Side-chain swaps in a nanobody designed against arsenate reductase

The target is arsenate reductase from Mucorales.

Target sequence: MPKLTVFHNPTCTKSKRSVACLQENRNDTNYDLDVIEYQVNPPSTETLKILSEYLGLTKKDVSTTPWDYLLRPEAQGKAKSFQEAYEIIQANPVLLERPFVIDWDRKLAVLGRPDISLVEKLVAERIELAKQQ

Starting nanobody, numbered sequentially along the chain: EVQLVESGGGLVQPGGSLTLSCAASGSISSIYNMAWYRQAPGKKRELVAGINARGFALYMDSVKGRFTISRDNAKNSVYLQMNSLRAEDTAVYYCAAEYLKSDDGDEFYWGQGTLVTVSS

Computed backbone of the complex, before any changes:
């Protein structure tokens, strides 16, 4: 069973919409869903490295400050590297942008911002893949 | 309050190019993510491309490789370079700006729209 993980803030409207989309479309045949309240259970540095990779942030010429994509606006511009961004998030998990959704088996991730369109696409692809199996 | 004004729409032939512009004014320090949406006749408004305050861009698959979103923070403006235009790109294009308020949720400001028609 493919596994999806969503890093959720229950007070954030966009995070709630992404979780609802993931929950409402899940069944016994398409994927397992792990909902992590990252402010209570923050992702490890290793998980953040994987998230960065699956988002494509570590590819050449993506941005001069690709790590800012992981950060809430109030923390953007404060890190000079991925490692510094991870340290910011580890020290204060509320500074992680949300909601991120990881598809572990496809080694990709999306952000449910500016709206949930990328989450909806990920779910539609999982539904289609389940039909082919 | 934030006001968004789009420009650059028009009639273009298939395979042609257009650049859309959106100028933001007002309480612009509260704007973080900006985006272009479009709405074809009889269709839902749909996301085309987004860009965060640090310039990181994302694209829906239907436009990836053909459209480029960019942002000039000094001019409080966002742009959409549209190349290799197709008839299915015909729509009213809307600029959107995400207004960040606490953890309650983010709201969008919307422009009035600019019409793009791709036709022979």
């Amino acid at each position: 069973m493919p596994k999806l993980t969503v890093f959720h803030n229950p007070t954030c409207t966009k995070s709630k919409r992404s979780v609802a989309c993931l929950q409402e479309n899940r069944n016994d045949t398409n994927y397992d869903l792990d909902v992590i309240e990252y402010q209570v259970n923050p992702p490890s540095t290793e998980t953040l490295k994987i998230l960065s990779e699956y988002l494509g942030l570590t590819k050449k010429d993506v941005s001069t400050t690709p790590w800012d994509y992981l950060l809430r606006p109030e923390a953007q511009g404060k890190a000079k590297s991925f490692q510094e961004a991870y340290e910011i998030i580890q020290a204060n998990p509320v500074l992680l942008e949300r909601p991120f959704v990881i598809d572990w088996d496809r080694k990709l991730a999306v952000l449910g911002r500016p709206d949930i369109s990328l989450v909806e696409k990920l779910v539609a692809e999982r539904i289609e893949l389940a039909k082919q199996q | 309050e934030v006001q968004l004004v789009e420009s650059g729409g028009g009639l273009v032939q298939p395979g042609g190019s257009l650049t859309l512009s959106c100028a933001a004014s007002g309480s612009i320090s509260s704007i973080y993510n900006m985006a272009w949406y479009r709405q074809a006749p009889g269709k839902k408004r749909e996301l085309v491309a987004g860009i965060n305050a640090r310039g990181f861009a994302l694209y829906m698959d239907s436009v990836k490789g053909r459209f480029t979103i960019s942002r000039d923070n000094a001019k409080n403006s966002v742009y959409l370079q549209m190349n290799s235009l197709r008839a299915e790109d015909t729509a009213v294009y809307y600029c959107a700006a995400e207004y960040l308020k606490s953890d309650d949720g983010d709201e969008f400001y919307w422009g009035q729209g600019t019409l793009v028609t791709v036709s022979s």

All structures and effects on binding are computed, so they are plausible estimates and not measurements.

The first step swaps binder tyrosine 32 to arginine in CDR1, and the predicted effect is strongly negative. Tyr32 rests against target Pro73, whereas the variant cannot be placed reliably on the target. A positive charge may be unwelcome so near target Arg72. The starting design is kept.

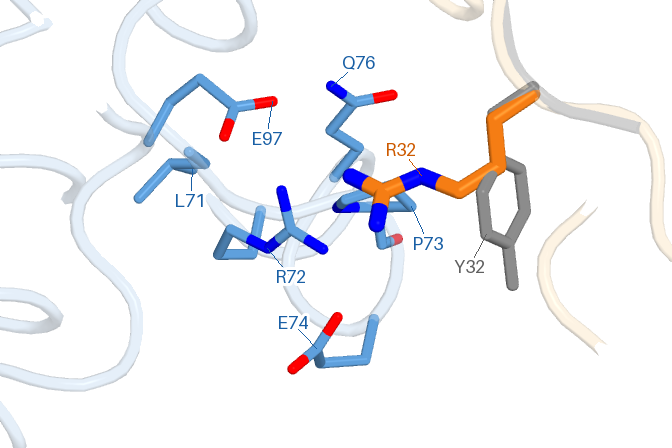
Tyrosine 32 to arginine, overlaid on the earlier pose, with the old side chain gray, the new one orange and target residues, including Arg72 and Pro73, blue. Each close-up shows one of several predicted models, with close polar atoms joined by dashes; the text goes by what most predictions agree on, which may be fewer bonds.

Step two, leucine 100 to glutamate in the binder's CDR3, is predicted to be harmful. Packing against target Pro73 gives way to a salt bridge with target Arg72. In this setting the ion pair may not repay the lost nonpolar contact and the cost of stripping water from a carboxylate. The swap is dropped.

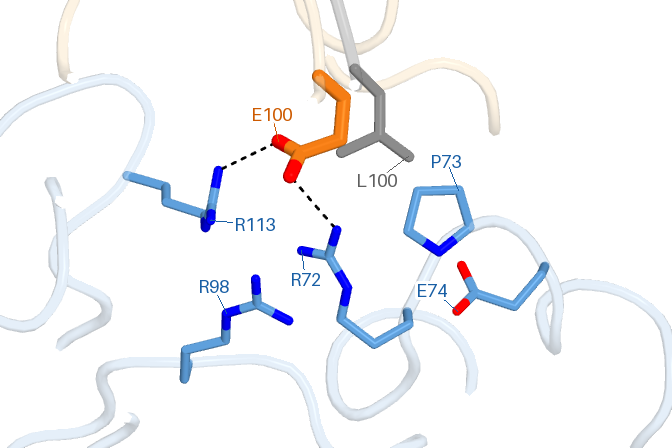
Leucine 100 to glutamate, beside target Arg72, Pro73 and Glu74.

Step three pairs phenylalanine 56 to valine in CDR2 with aspartate 103 to tyrosine in CDR3, and the modelled interface deteriorates sharply. Binder Phe56 had covered target Leu57, Val62 and Tyr69, and binder Asp103 had formed a salt bridge with target Arg98. The variant has no dependable pose. Valine may be too short for that hydrophobic patch, although the swaps cannot be judged separately. Neither is kept.

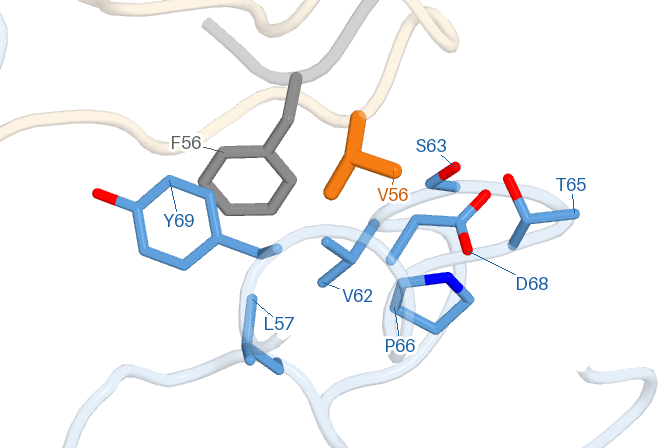
Phenylalanine 56 to valine, with target Leu57, Val62 and Tyr69.

Step four changes alanine 53 to leucine and leucine 58 to isoleucine in CDR2, with aspartate 103 to tyrosine and glycine 105 to aspartate in CDR3. The set is predicted to be helpful. Binder residue 53 grazes target Gln76 before and after, while Ile58 trades packing on target Leu118 for light contact with Tyr69, Arg113, Pro114 and Leu118. Binder Tyr103 gives up the salt bridge without finding a steady partner, and Asp105 brushes target Cys12 and Arg98 as well as Thr13. These faint contacts do not explain the gain. All four swaps enter the best design so far.

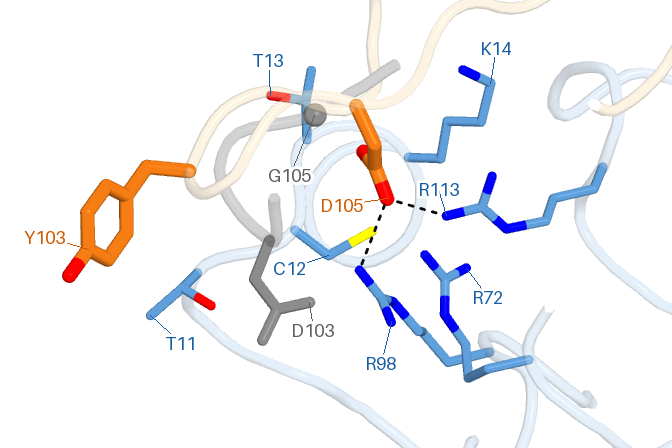
Aspartate 103 to tyrosine and glycine 105 to aspartate, near target Cys12, Thr13 and Arg98.

In step five, CDR3 takes glutamate 98 to aspartate and leucine 100 to glutamate, and the modelled interface improves. The shorter Asp98 keeps the salt bridge to target Lys14 but loses the one to Arg113. Binder Glu100 pairs with target Arg72, despite lying near target Glu74, and binder Tyr103 now hydrogen-bonds to target Gln39 and packs against Arg72 and Arg98. By this stage Leu100 was only skimming target Arg72, so replacing it may cost less than in step two, though Asp98 could also account for the difference. Both swaps are carried forward.

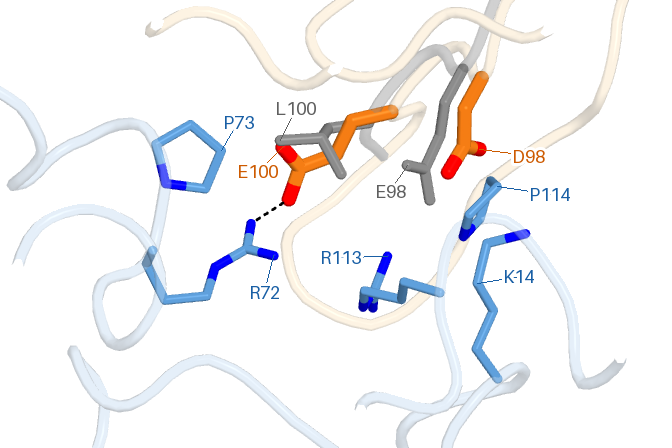
Glutamate 98 to aspartate and leucine 100 to glutamate, with target Lys14, Arg72 and Arg113.

Step six combines phenylalanine 56 to valine, alanine 57 to glycine, tyrosine 103 to proline and aspartate 106 to serine, and is predicted to be very damaging. Binder Pro103 loses the tyrosine's hold on target Tyr38, Gln39, Arg72, Val94 and Arg98, and Ser106 loses salt bridges to target Lys14 and Arg113. In a shifted pose, binder Val56 meets target Ser63, Pro66 and Tyr69 but misses Leu57 and Val62. Binder residue 57 has no steady contact in either form. Several losses probably add up, and the set is discarded.

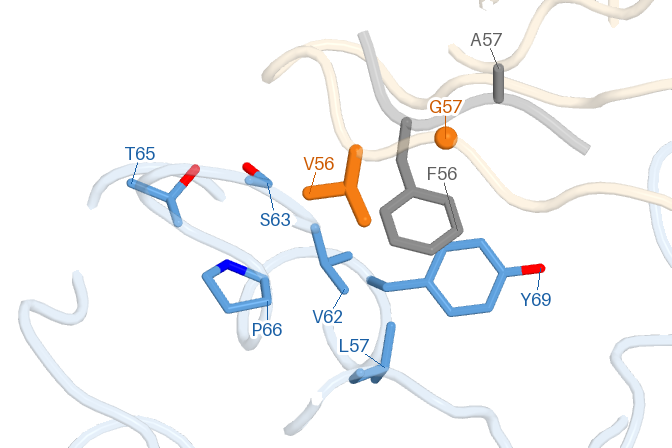
Phenylalanine 56 to valine and alanine 57 to glycine, near target Val62, Pro66 and Tyr69.

Step seven, tyrosine 32 to aspartate with aspartate 104 to isoleucine, is predicted to diminish binding greatly. Binder Tyr32 by now hydrogen-bonds to target Arg72 and Arg113, while Asp104 in CDR3 hydrogen-bonds to target Asn9 and Thr11 and, backbone to backbone, Thr13. No reliable pose emerges for the variant. Isoleucine cannot make the side-chain hydrogen bonds, and a charge at position 32 may also be costly. The best design so far stands.

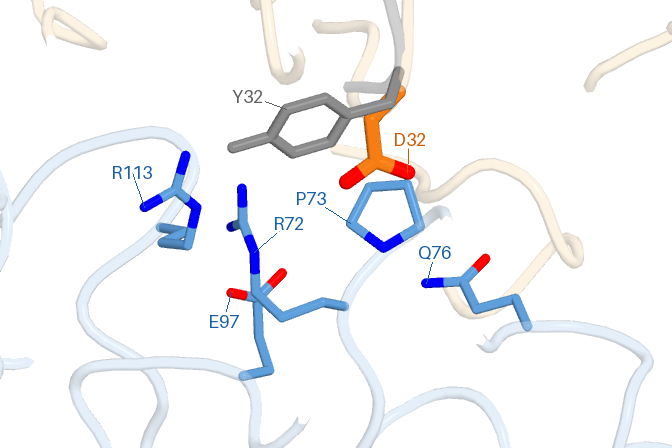
Tyrosine 32 to aspartate, with target Arg72, Pro73, Glu97 and Arg113.

Step eight swaps phenylalanine 56 to valine, aspartate 98 to glutamate, glutamate 100 to arginine and tyrosine 103 to aspartate. The predicted effect is strongly negative, and the binder's placement becomes uncertain. Plausibly, binder Arg100 repels target Arg72, the glutamate's former partner, while the loss of the rings at 56 and 103 removes packing. None of the swaps is retained.

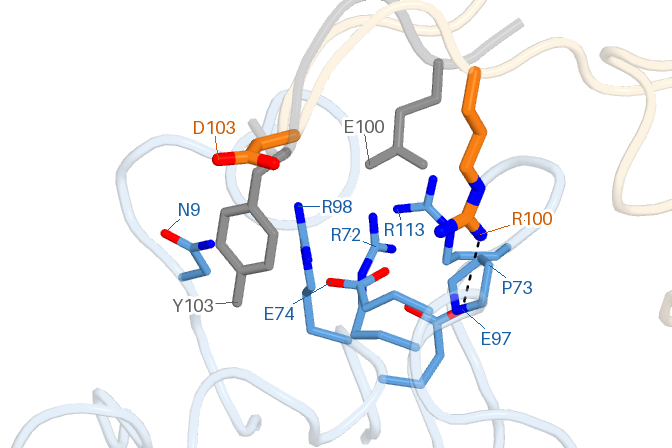
Tyrosine 103 to aspartate and glutamate 100 to arginine, near target Arg72, Arg98 and Arg113.

With tyrosine 99 to histidine, tyrosine 103 to aspartate, glutamate 107 to arginine and phenylalanine 108 to leucine in step nine, the modelled interface deteriorates severely. Binder His99 and Asp103 have no steady partners, Arg107 only grazes target Lys14, and Leu108 retains little of the ring's packing on target Pro114. Binder Asp106 gains contacts, including a salt bridge to target Arg17, but Asp104 lets go of target Asn9 and Thr11. This suggests that CDR3 settles less favorably, and the variant is set aside.

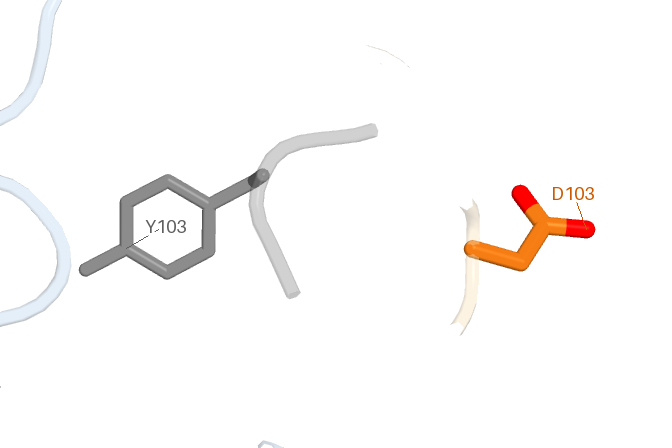
Tyrosine 103 to aspartate, with the old binder overlaid on the new pose and no target residue near enough to draw.

Step ten, tyrosine 32 to asparagine alone, is predicted to boost binding. Binder Asn32 still lies against target Pro73 but lacks the hydrogen bonds to Arg72 and Arg113. Binder Glu100 now pairs with both of those arginines, although it also approaches the like charge of target Glu97. The contacts offer no clear explanation, but a smaller neutral residue may leave the arginines more room without adding a charge, as arginine and aspartate did. Asn32 joins the best design so far.

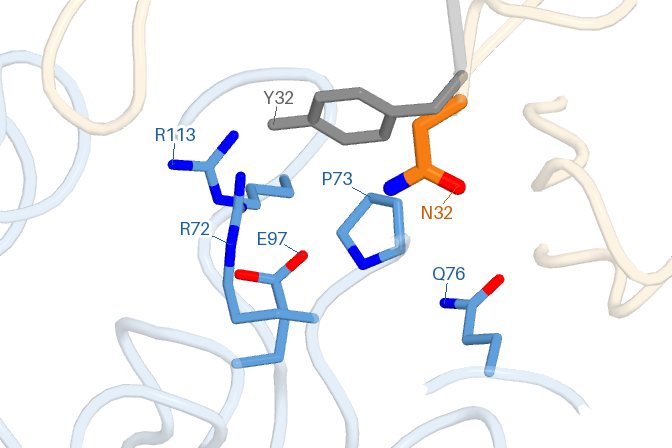
Tyrosine 32 to asparagine, with target Arg72, Pro73 and Arg113.

Step eleven joins phenylalanine 56 to valine with tyrosine 103 to aspartate, and is predicted to be highly harmful. The binder gives up the ring on target Leu57, Val62, Ser63 and Tyr69, along with the ring against target Arg72, Val94 and Arg98, and no trustworthy pose remains. Either loss could be responsible, and both aromatic residues are retained.

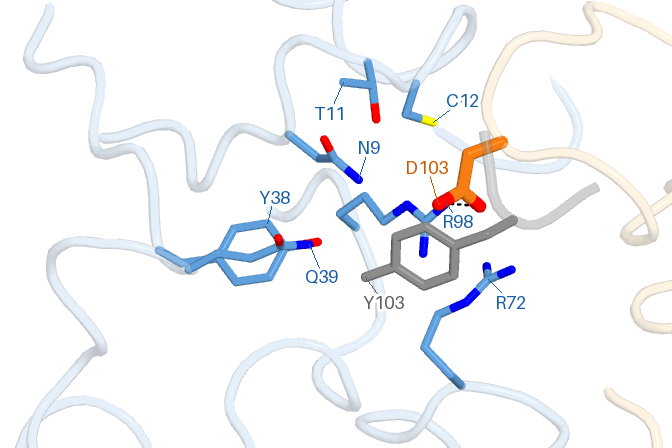
Tyrosine 103 to aspartate, near target Gln39, Arg72 and Arg98.

For step twelve, arginine 54 to serine, phenylalanine 56 to valine, tyrosine 103 to proline and phenylalanine 108 to leucine have a large negative predicted effect. Binder Ser54 in CDR2 replaces a salt bridge to target Asp68 with a hydrogen bond, and Val56 again misses target Leu57 and Val62. Binder Pro103 keeps only a backbone hydrogen bond to target Arg98, while Leu108 still sits on target Pro114. Framework packing on target Pro114, Ser117 and Lys121 is also lost, so the smaller side chains seem to loosen the fit more widely. The set is dropped.

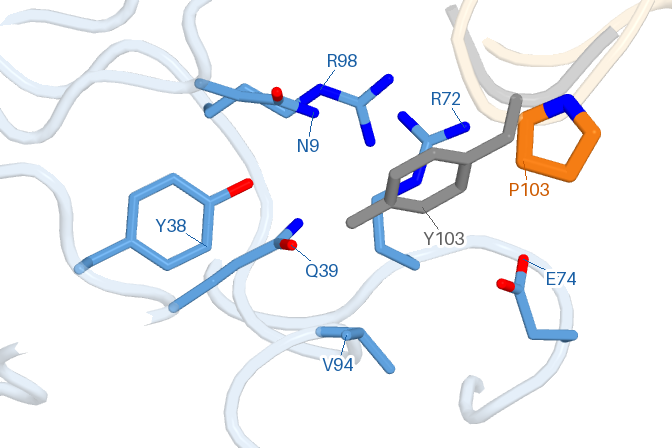
Tyrosine 103 to proline, with target Gln39, Val94 and Arg98.

Step thirteen, tyrosine 103 to phenylalanine plus aspartate 106 to glycine, is predicted to be severely damaging. The variant finds no convincing pose. Phenylalanine lacks the hydroxyl that bonds to target Gln39 and the Val94 backbone, and glycine cannot pair with target Lys14 or Arg113. The hydroxyl's own share is unresolved, and neither swap is kept.

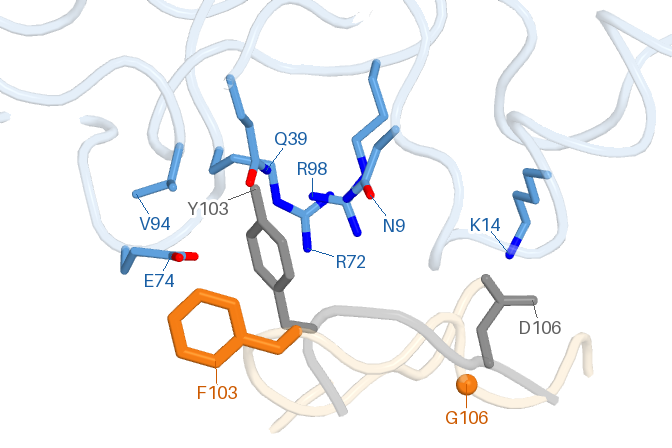
Tyrosine 103 to phenylalanine and aspartate 106 to glycine, near target Lys14, Gln39 and Val94.

In step fourteen, asparagine 52 to tyrosine in CDR2 and aspartate 105 to histidine in CDR3 are predicted to diminish binding substantially. Where Asn52 only brushed target Tyr69 and Gln76, Tyr52 packs against Tyr69 and Leu111. However, binder His105 loses a hydrogen bond to target Thr13, and binder Glu100 loses its salt bridge to target Arg113. The added packing apparently fails to offset these polar losses, and the best design so far is unchanged.

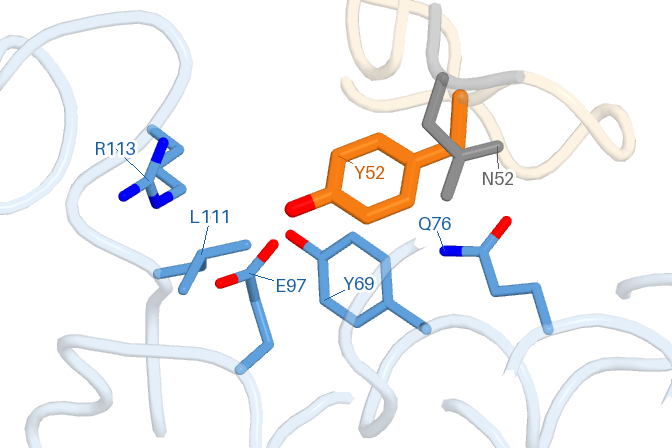
Asparagine 52 to tyrosine, with target Tyr69, Gln76 and Leu111.

Step fifteen swaps only aspartate 106 to tryptophan, and the modelled interface deteriorates drastically. Binder Asp106 had formed salt bridges with target Lys14 and Arg113, and the variant cannot be positioned with any certainty. Lost charge, added bulk or both could be the cause. Aspartate stays.

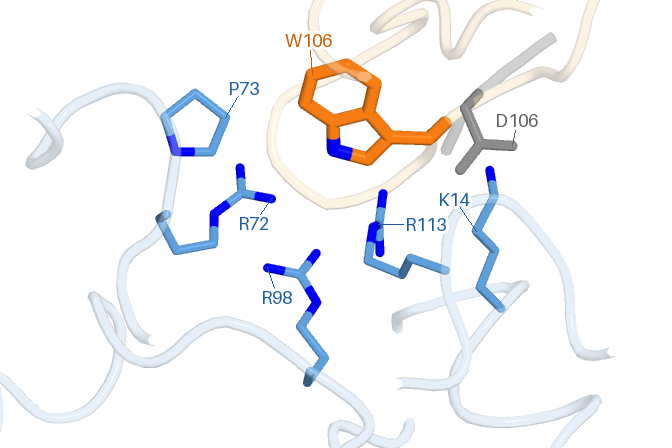
Aspartate 106 to tryptophan, beside target Lys14 and Arg113.

Step sixteen combines phenylalanine 56 to valine, glutamate 100 to aspartate, tyrosine 103 to serine and phenylalanine 108 to tryptophan, and is predicted to be very harmful. No dependable pose is found. Besides the missing rings at 56 and 103, the shorter acid may fall short of target Arg72 and Arg113, and tryptophan may crowd target Pro114. The swaps are discarded.

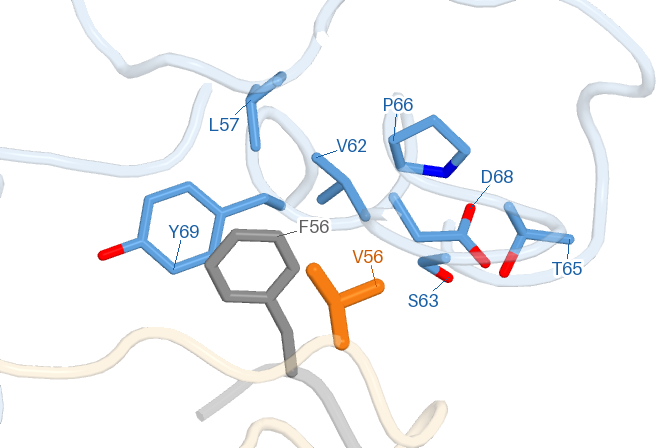
Phenylalanine 56 to valine, near target Leu57, Val62, Ser63 and Tyr69.

The best design overall comes from step ten and carries Asn32, Leu53, Ile58, Asp98, Glu100, Tyr103 and Asp105. Its interface is modelled with confidence and is predicted to be far better than that of the starting design.

Final sequence: EVQLVESGGGLVQPGGSLTLSCAASGSISSINNMAWYRQAPGKKRELVAGINLRGFAIYMDSVKGRFTISRDNAKNSVYLQMNSLRAEDTAVYYCAADYEKSYDDDEFYWGQGTLVTVSS

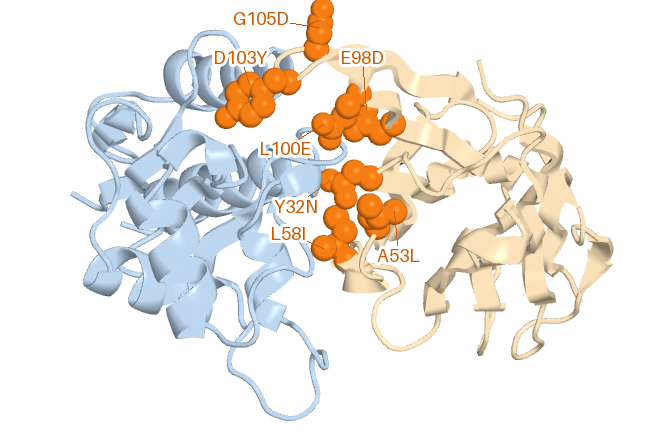
The final complex, with the target pale blue, the binder pale orange and side chains that differ from the start as orange spheres.

The predictions favor an acidic CDR3 against this target's basic residues, with binder Asp98, Glu100 and Asp106 between them pairing with target Lys14, Arg72 and Arg113. Asp106 has the most direct support, whereas Glu100 is unfavorable alone in the starting design and is favored only alongside other swaps. Binder Asp104 and Asp105 add hydrogen bonds along target Asn9 to Thr13. The favored designs also place Phe56 on the target's hydrophobic Leu57, Val62 and Tyr69 patch, and Tyr103 against target Arg72, Val94 and Arg98 with its hydroxyl toward Gln39, although neither position is ever changed alone. At binder position 32, small neutral asparagine is preferred beside target Pro73. Binder Arg54 on target Asp68, binder Phe108 on target Pro114 and framework contacts along target Pro114 to Lys121 round out the interface. The predictions argue against arginine at 32, tryptophan at 106, and combinations that shrink Phe56, replace Tyr103 or strip acids from CDR3.